# Nanobody variants against a Streptomyces STAS domain

The target is a STAS domain-containing protein from Streptomyces.

Target sequence: MSLPASAGSTTDVGRLPFSGELDMDSVPGVSARAAELRANGATCLVLDVRHITFADSTAVNLLLQLRQDGPLTLRGPLPEQLFRLLELTGTLPMFEIDETGSTDAA

Starting nanobody, numbered sequentially like the target: QVQLVESGGGLVQPGGRLRLSCAASGFTFSIVRMQWYRQSPGTERELVAAIFVEVGITDYGDSVKGRFTISRDNAKTTVYLEMNSLKPEDTATYYCSAIDIDGEYWGRGTQVTVSS

Computed backbone of the complex, before any changes:
Amino acid sequence: MSLPASAGSTTDVGRLPFSGELDMDSVPGVSARAAELRANGATCLVLDVRHITFADSTAVNLLLQLRQDGPLTLRGPLPEQLFRLLELTGTLPMFEIDETGSTDAA
Amino acid sequence: QVQLVESGGGLVQPGGRLRLSCAASGFTFSIVRMQWYRQSPGTERELVAAIFVEVGITDYGDSVKGRFTISRDNAKTTVYLEMNSLKPEDTATYYCSAIDIDGEYWGRGTQVTVSS
Repeated sequence: MSLPASAGSTTDVGRLPFSGELDMDSVPGVSARAAELRANGATCLVLDVRHITFADSTAVNLLLQLRQDGPLTLRGPLPEQLFRLLELTGTLPMFEIDETGSTDAA
Repeated sequence: QVQLVESGGGLVQPGGRLRLSCAASGFTFSIVRMQWYRQSPGTERELVAAIFVEVGITDYGDSVKGRFTISRDNAKTTVYLEMNSLKPEDTATYYCSAIDIDGEYWGRGTQVTVSS
């Protein structure tokens, strides 16, 4: 039996590791896991984007939806293809990006 | 063949309203974002309104906030610009743009003239 966490925490981080292609085949699984983490008490999500090898419009829409649903940080650095896609679509400034790994310890 | 076809421009009196449409076709990849830009002679092109067509997030240029509304159809391949409380300063060529994973595409533009 685990005791409930202290009420002093203002951020419970839910971590989403990922590698490979973020596209129509993989997005539903990531979306479902994100929803589960938030339902289980995560107040911020950290999506590890460092190992994404390809992202399409479905990926951009997922990232936008996750950001709209609540606090989201992308653990970078962003792979070049993802960076260019977010730049092209004008979405890059909409995301909080942790390039140094400051959120890794949380 | 990628196409963006604007319609709905015209001549209208100050305080009037217009509705622009932009129909997208021929895209191989899903469109991420559609937008309206405008340009008057001697000025730089400026963003009027944008929508991320799947998720519905919108953005507006400061000069049109509260007066213009961007929306999309159910198929998310046509966007509309409802323009209310039109001013002479809104006179411009209005261009539709769409962005997918391969790049940004532009329509030929439609003229909006607001004049008494």

All structures and outcomes here are computed predictions, not laboratory measurements.

## CDR contacts with the target's helices

What does R33W+V55I do to the binder's affinity for the target?

Prediction: It lowers it sharply, and the starting design stays the baseline. Binder R33 in CDR1 grazes target T89 and G90, while V55 in CDR2 rests against target N61 and L64. The variant has no reliable pose, so the cause is unclear.

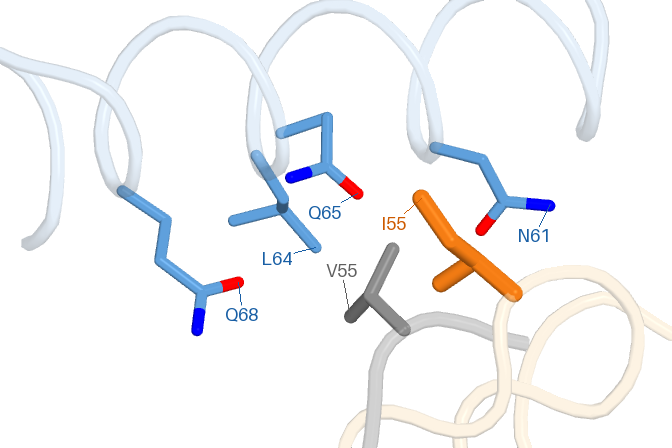
V55I near target N61, L64, Q65 and Q68, with the old side chain gray, the new one orange and the target blue. In every panel, a dashed line is a polar contact in that particular model; a bond that most other predictions lack is treated as absent in the text.

Would swapping the baseline for V32R+F52M improve our hit?

Prediction: No, a large setback, with no dependable pose. Binder V32 sits against target S57 and T89, and F52 against target L64, T91 and M94. A long, charged arginine and a flexible methionine may suit these largely nonpolar contacts poorly.

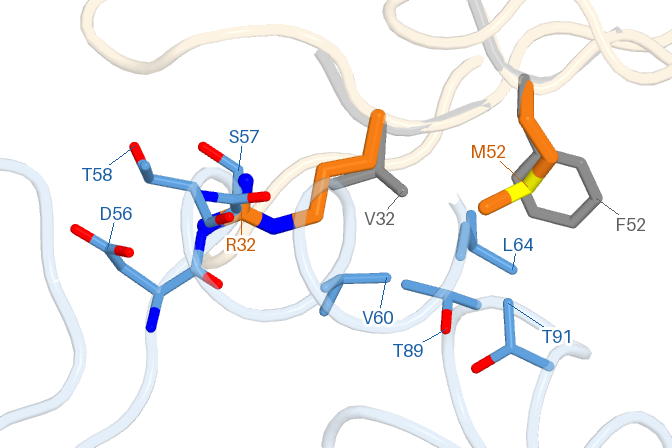
V32R+F52M, overlaid on the earlier pose, near target S57, V60, L64 and T89.

Is E54A+I99N a weaker or stronger partner for the target?

Prediction: Weaker, it appears. Binder A54 still touches target N61. In CDR3, N99 keeps target T89 but trades isoleucine's packing on target L88 for a backbone hydrogen bond, perhaps a poor exchange beside a leucine.

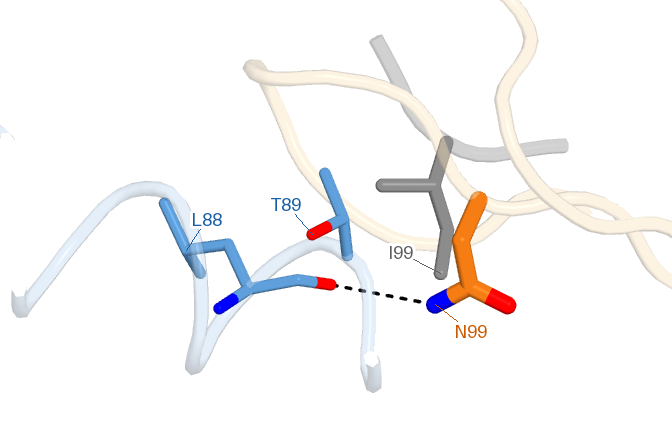
I99N beside target L88 and T89.

Would F52Y+E104K tighten or loosen the grip?

Prediction: Tighten it, and this becomes the baseline. Binder Y52 keeps the ring's contacts with target L64, T91 and M94 and adds hydrogen bonds to the backbone of target T89 and G90. That is a plausible source of the gain, though the charge reversal at 104 could contribute without any steady contact.

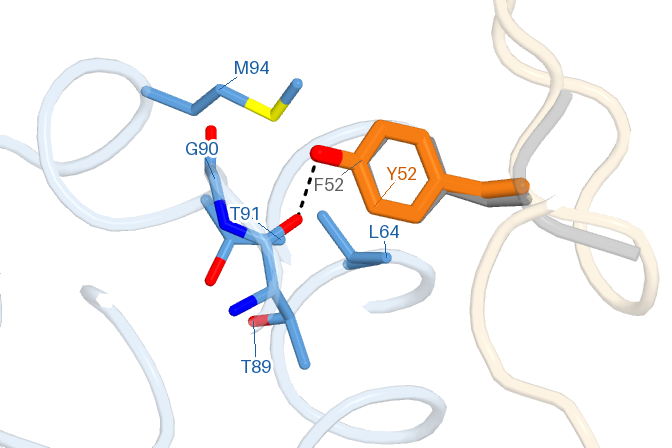
F52Y among target L64, T89, G90, T91 and M94.

## CDR1 and CDR3 around target S57

How does S30G+V32I affect affinity?

Prediction: It raises it, and both changes carry forward. Binder G30, like the serine, only brushes target S57. The slightly larger I32 keeps target S57 and T89 and also reaches V60, which may help.

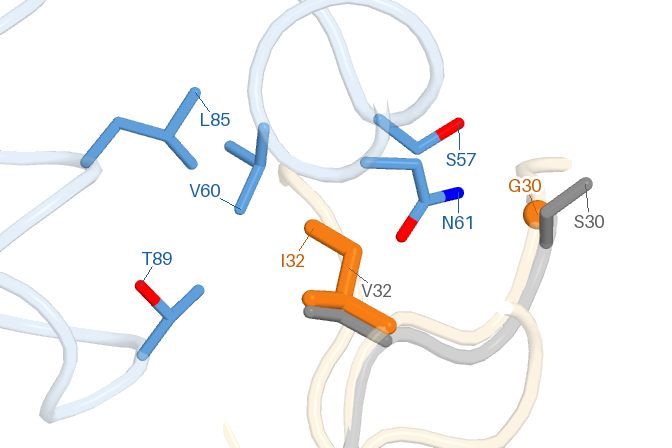
S30G+V32I near target S57, V60 and T89.

Would moving to I32V+I101S improve our hit?

Prediction: Yes, an improvement and the new baseline. Binder V32 now reaches target V60 too. I101 lay against target F54, D56 and L85, whereas the small, polar S101 nestles against D56 and S57, hydrogen bonding to the latter's side chain and backbone.

The backbones of binder G30 and I31 also gain bonds to target S57 and N61, respectively, although binder I57 leaves target L64 and Q68. The smaller side chains may let the loops settle closer.

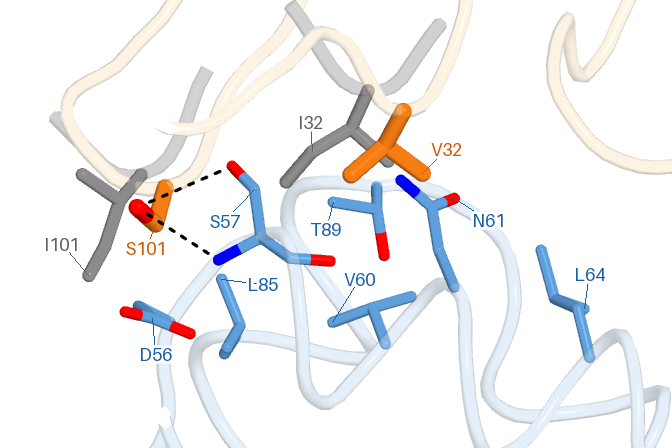
I32V+I101S near target D56, S57, V60 and L85.

Is F29L+D100N a weaker or stronger partner?

Prediction: Apparently neither, so the baseline stays. Binder L29 gives up the ring's contact with target M24 and merely skims D56 and S57. Position 100 grazes target S57 and L88 either way. Both positions seem peripheral.

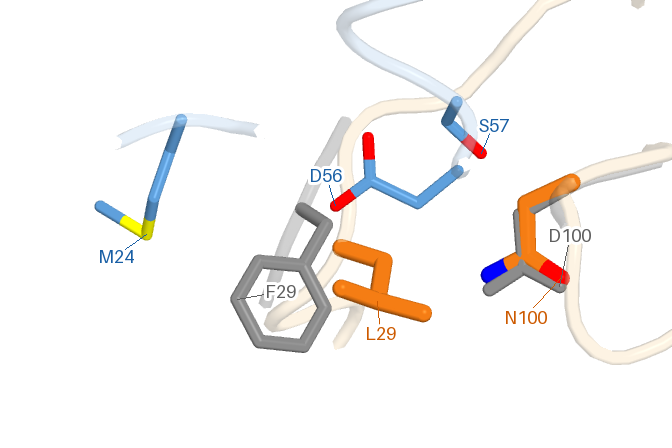
F29L+D100N near target M24, D56 and S57.

Would V32Y+K104W tighten or loosen the grip?

Prediction: Loosen it greatly, leaving no credible pose. Binder K104 has no steady contact to lose, but V32 fits among target S57, V60 and T89, where a tyrosine is probably too large.

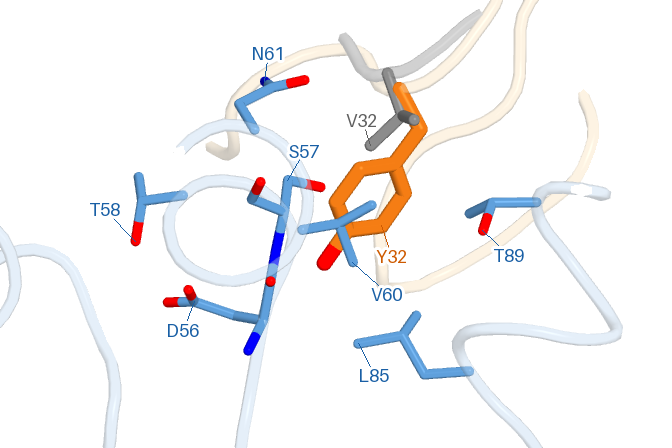
V32Y, overlaid on the earlier pose, near target S57, V60 and T89.

## CDR2 along target L64

What does Y52N+V55S do to affinity?

Prediction: It lowers it steeply, and no reliable pose emerges. Binder Y52 and V55 both cover target L64, with V55 also touching Q65 and bonding to Q68 through its backbone. Small polar replacements would likely leave that leucine exposed.

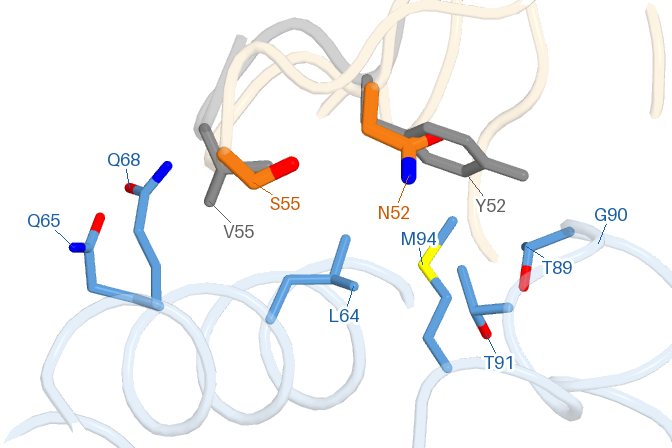
Y52N+V55S, overlaid on the earlier pose, near target L64, Q65, T91 and M94.

Would trading the baseline for Y52F+E54L improve our hit?

Prediction: No, a major setback. Binder F52 keeps its packing but lacks the hydroxyl that bonds to target T89 and G90, while L54 still touches target N61. Binder S101 also loses some bonding to target S57. This supports a role for the hydroxyl without isolating it.

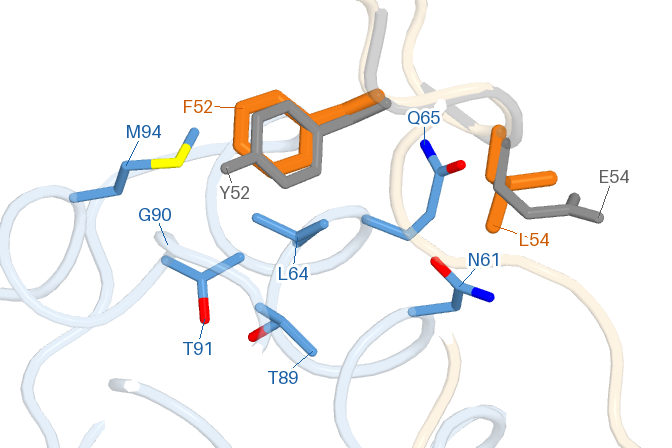
Y52F+E54L near target N61, L64, T89 and G90.

## The loops across target S57, L64 and L88

Is G30A+V32F a weaker or stronger partner?

Prediction: Much weaker, it appears, with no trustworthy pose. Binder G30 bonds to target S57 through its backbone, as alanine could in principle. Crowding by F32 near target V60 and T89 seems likelier, given the results with arginine and tyrosine there.

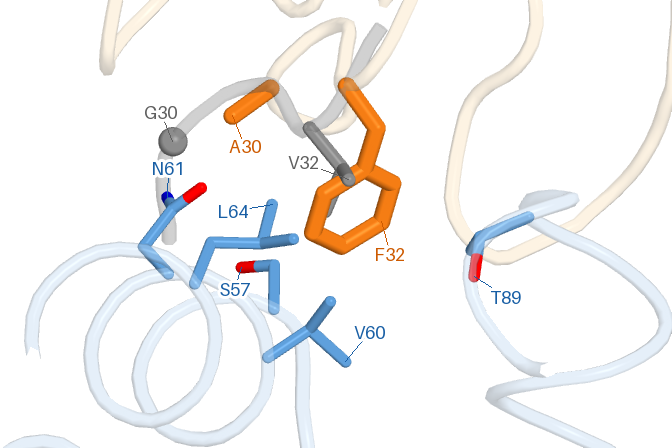
G30A+V32F near target S57, V60 and T89.

Would I31V+S101F tighten or loosen the grip?

Prediction: Loosen it considerably. Binder V31 retains the backbone bond to target N61. F101 adds packing on target F54 and L85 and keeps its own backbone bond to S57, but loses the hydroxyl's bonds. The extra nonpolar contact apparently cannot compensate.

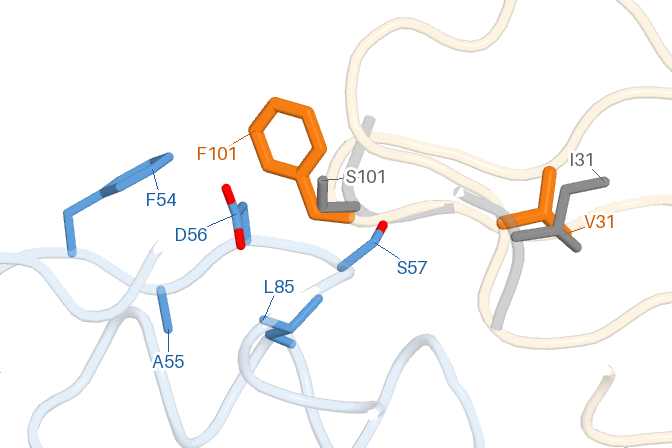
I31V+S101F near target F54, D56, S57 and L85.

How does V55L+I57T affect affinity?

Prediction: It lowers it substantially. Binder L55 packs against target L64 and Q68 but loses valine's Q65 contact and backbone bond to Q68. T57 gives up only a faint touch on target M94, so the fit at 55 is the likelier problem.

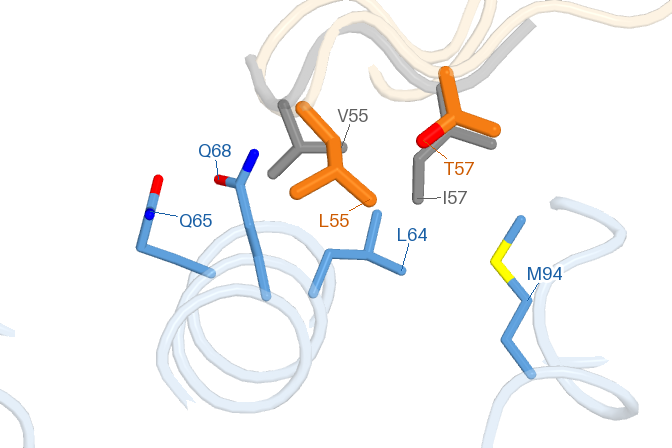
V55L+I57T near target L64, Q65, Q68 and M94.

Would adopting G30L+S101N improve our hit?

Prediction: No, a setback. Binder L30 keeps the backbone bond to target S57. N101 still touches target D56 and bonds to the S57 backbone, but loses serine's other S57 contacts, and binder I31 lets go of target N61. Polarity alone seems insufficient at 101.

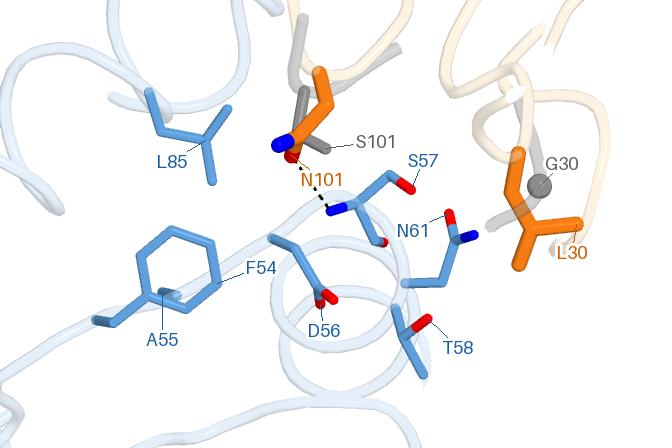
G30L+S101N near target D56, S57 and N61.

Is Y52N+G103F a weaker or stronger partner?

Prediction: Far weaker, it appears, and without a settled pose. Binder N52 is probably too short to cover target L64 and M94 while reaching the T89 and G90 backbone. F103 also adds bulk where glycine just grazes target L88.

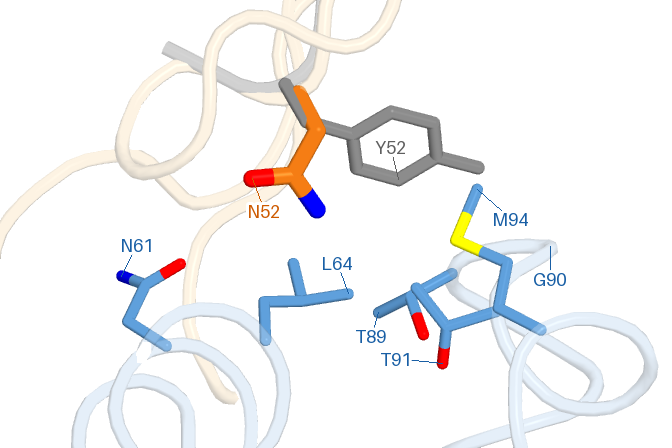
Y52N, overlaid on the earlier pose, near target L64, T89, G90 and M94.

Would G103F+K104R tighten or loosen the grip?

Prediction: Loosen it markedly. Binder F103 only brushes target L88, and R104 makes no steady contact, yet binder S101 loses its hydrogen bonds to target S57. Replacing the flexible glycine may reshape CDR3.

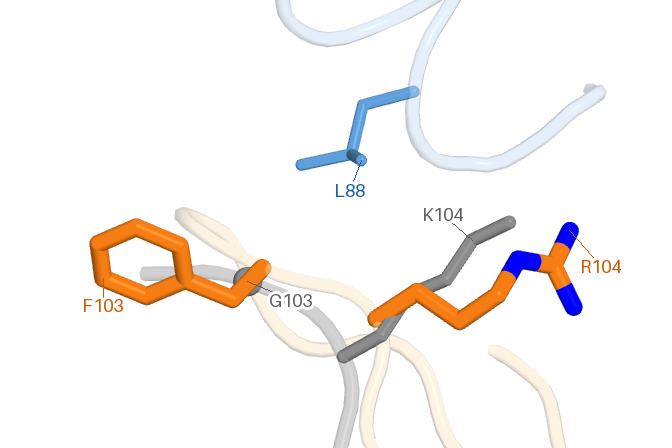
G103F+K104R near target L88.

What does V55L+K104L do to affinity?

Prediction: It lowers it sharply. Binder L55 touches target L64, Q65 and Q68 but again lacks the backbone bond to Q68, and L104 only skims target L88. Binder I31 loses its bond to target N61, and S101 some bonding to target S57, suggesting a wider shift.

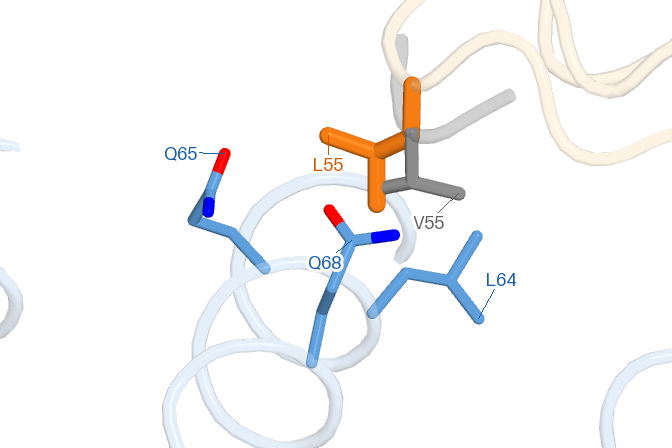
V55L beside target L64, Q65 and Q68.

Would switching to I57L+S101D improve our hit?

Prediction: No, a step back. Binder L57 exchanges a faint contact with target M94 for one with Q68. D101 keeps much of serine's bonding to target S57 but loses the bond to its backbone, and puts a possibly unwelcome negative charge beside target D56.

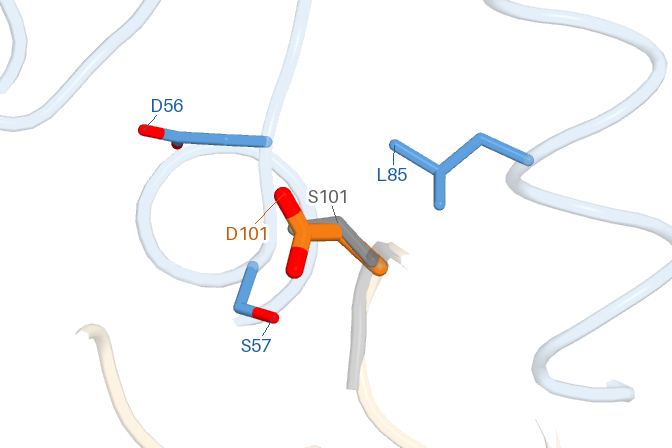
S101D near target D56, S57 and L85.

Is F29H+S101R a weaker or stronger partner?

Prediction: Weaker, it appears. Binder H29 leaves target M24. R101 forms no salt bridge with target D56 and lies against F54 instead, abandoning S57. Backbone bonds from binder I31 and V55 vanish too, so arginine may be too long here.

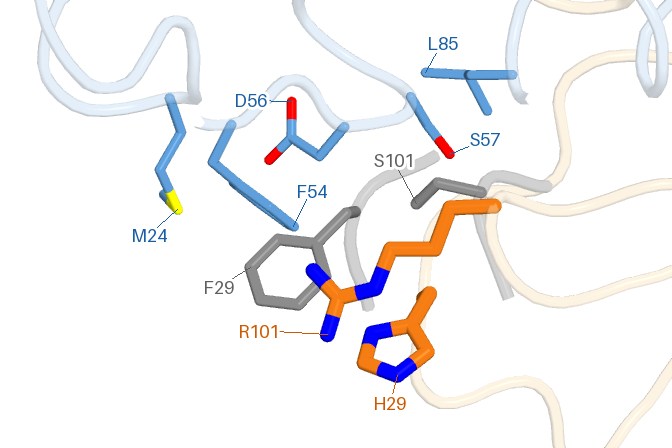
F29H+S101R near target M24, F54, D56 and S57.

## The whole interface

The best design is the baseline reached with I32V+I101S. It differs from the start by S30G+F52Y+I101S+E104K, has a confidently modelled interface, and is predicted to bind far better.

Final sequence: QVQLVESGGGLVQPGGRLRLSCAASGFTFGIVRMQWYRQSPGTERELVAAIYVEVGITDYGDSVKGRFTISRDNAKTTVYLEMNSLKPEDTATYYCSAIDSDGKYWGRGTQVTVSS

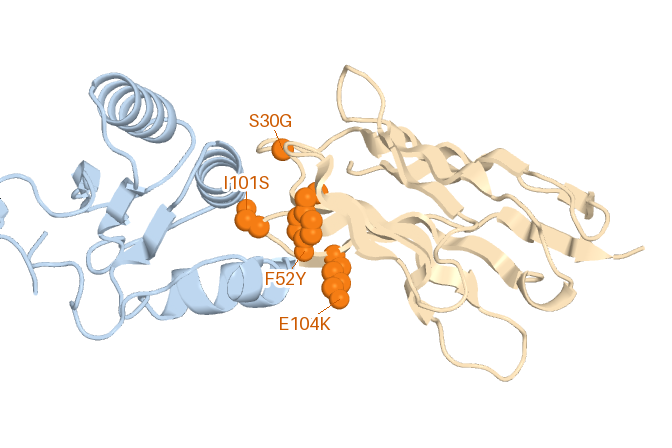
The final complex, with the target pale blue, the binder pale orange and side chains that differ from the start as orange spheres.

What does this target want from a binder?

The predictions favor nonpolar packing on its helices, edged with precise hydrogen bonds. Tyrosine at binder 52 covers target L64, T91 and M94 while bonding to the T89 and G90 backbone. Serine at 101 bonds to target S57, as does the backbone of binder 30, while that of 31 holds target N61. Compact nonpolar residues complete the fit: valine or isoleucine at 32 against target V60 and T89, valine at 55 against target L64, and isoleucine at 99 against target L88.

The predictions disfavor aromatics or arginine at 32, losing the ring at 52, replacing V55, larger residues at 101 and phenylalanine at 103. Because every variant pairs changes, these single-position preferences remain inferences.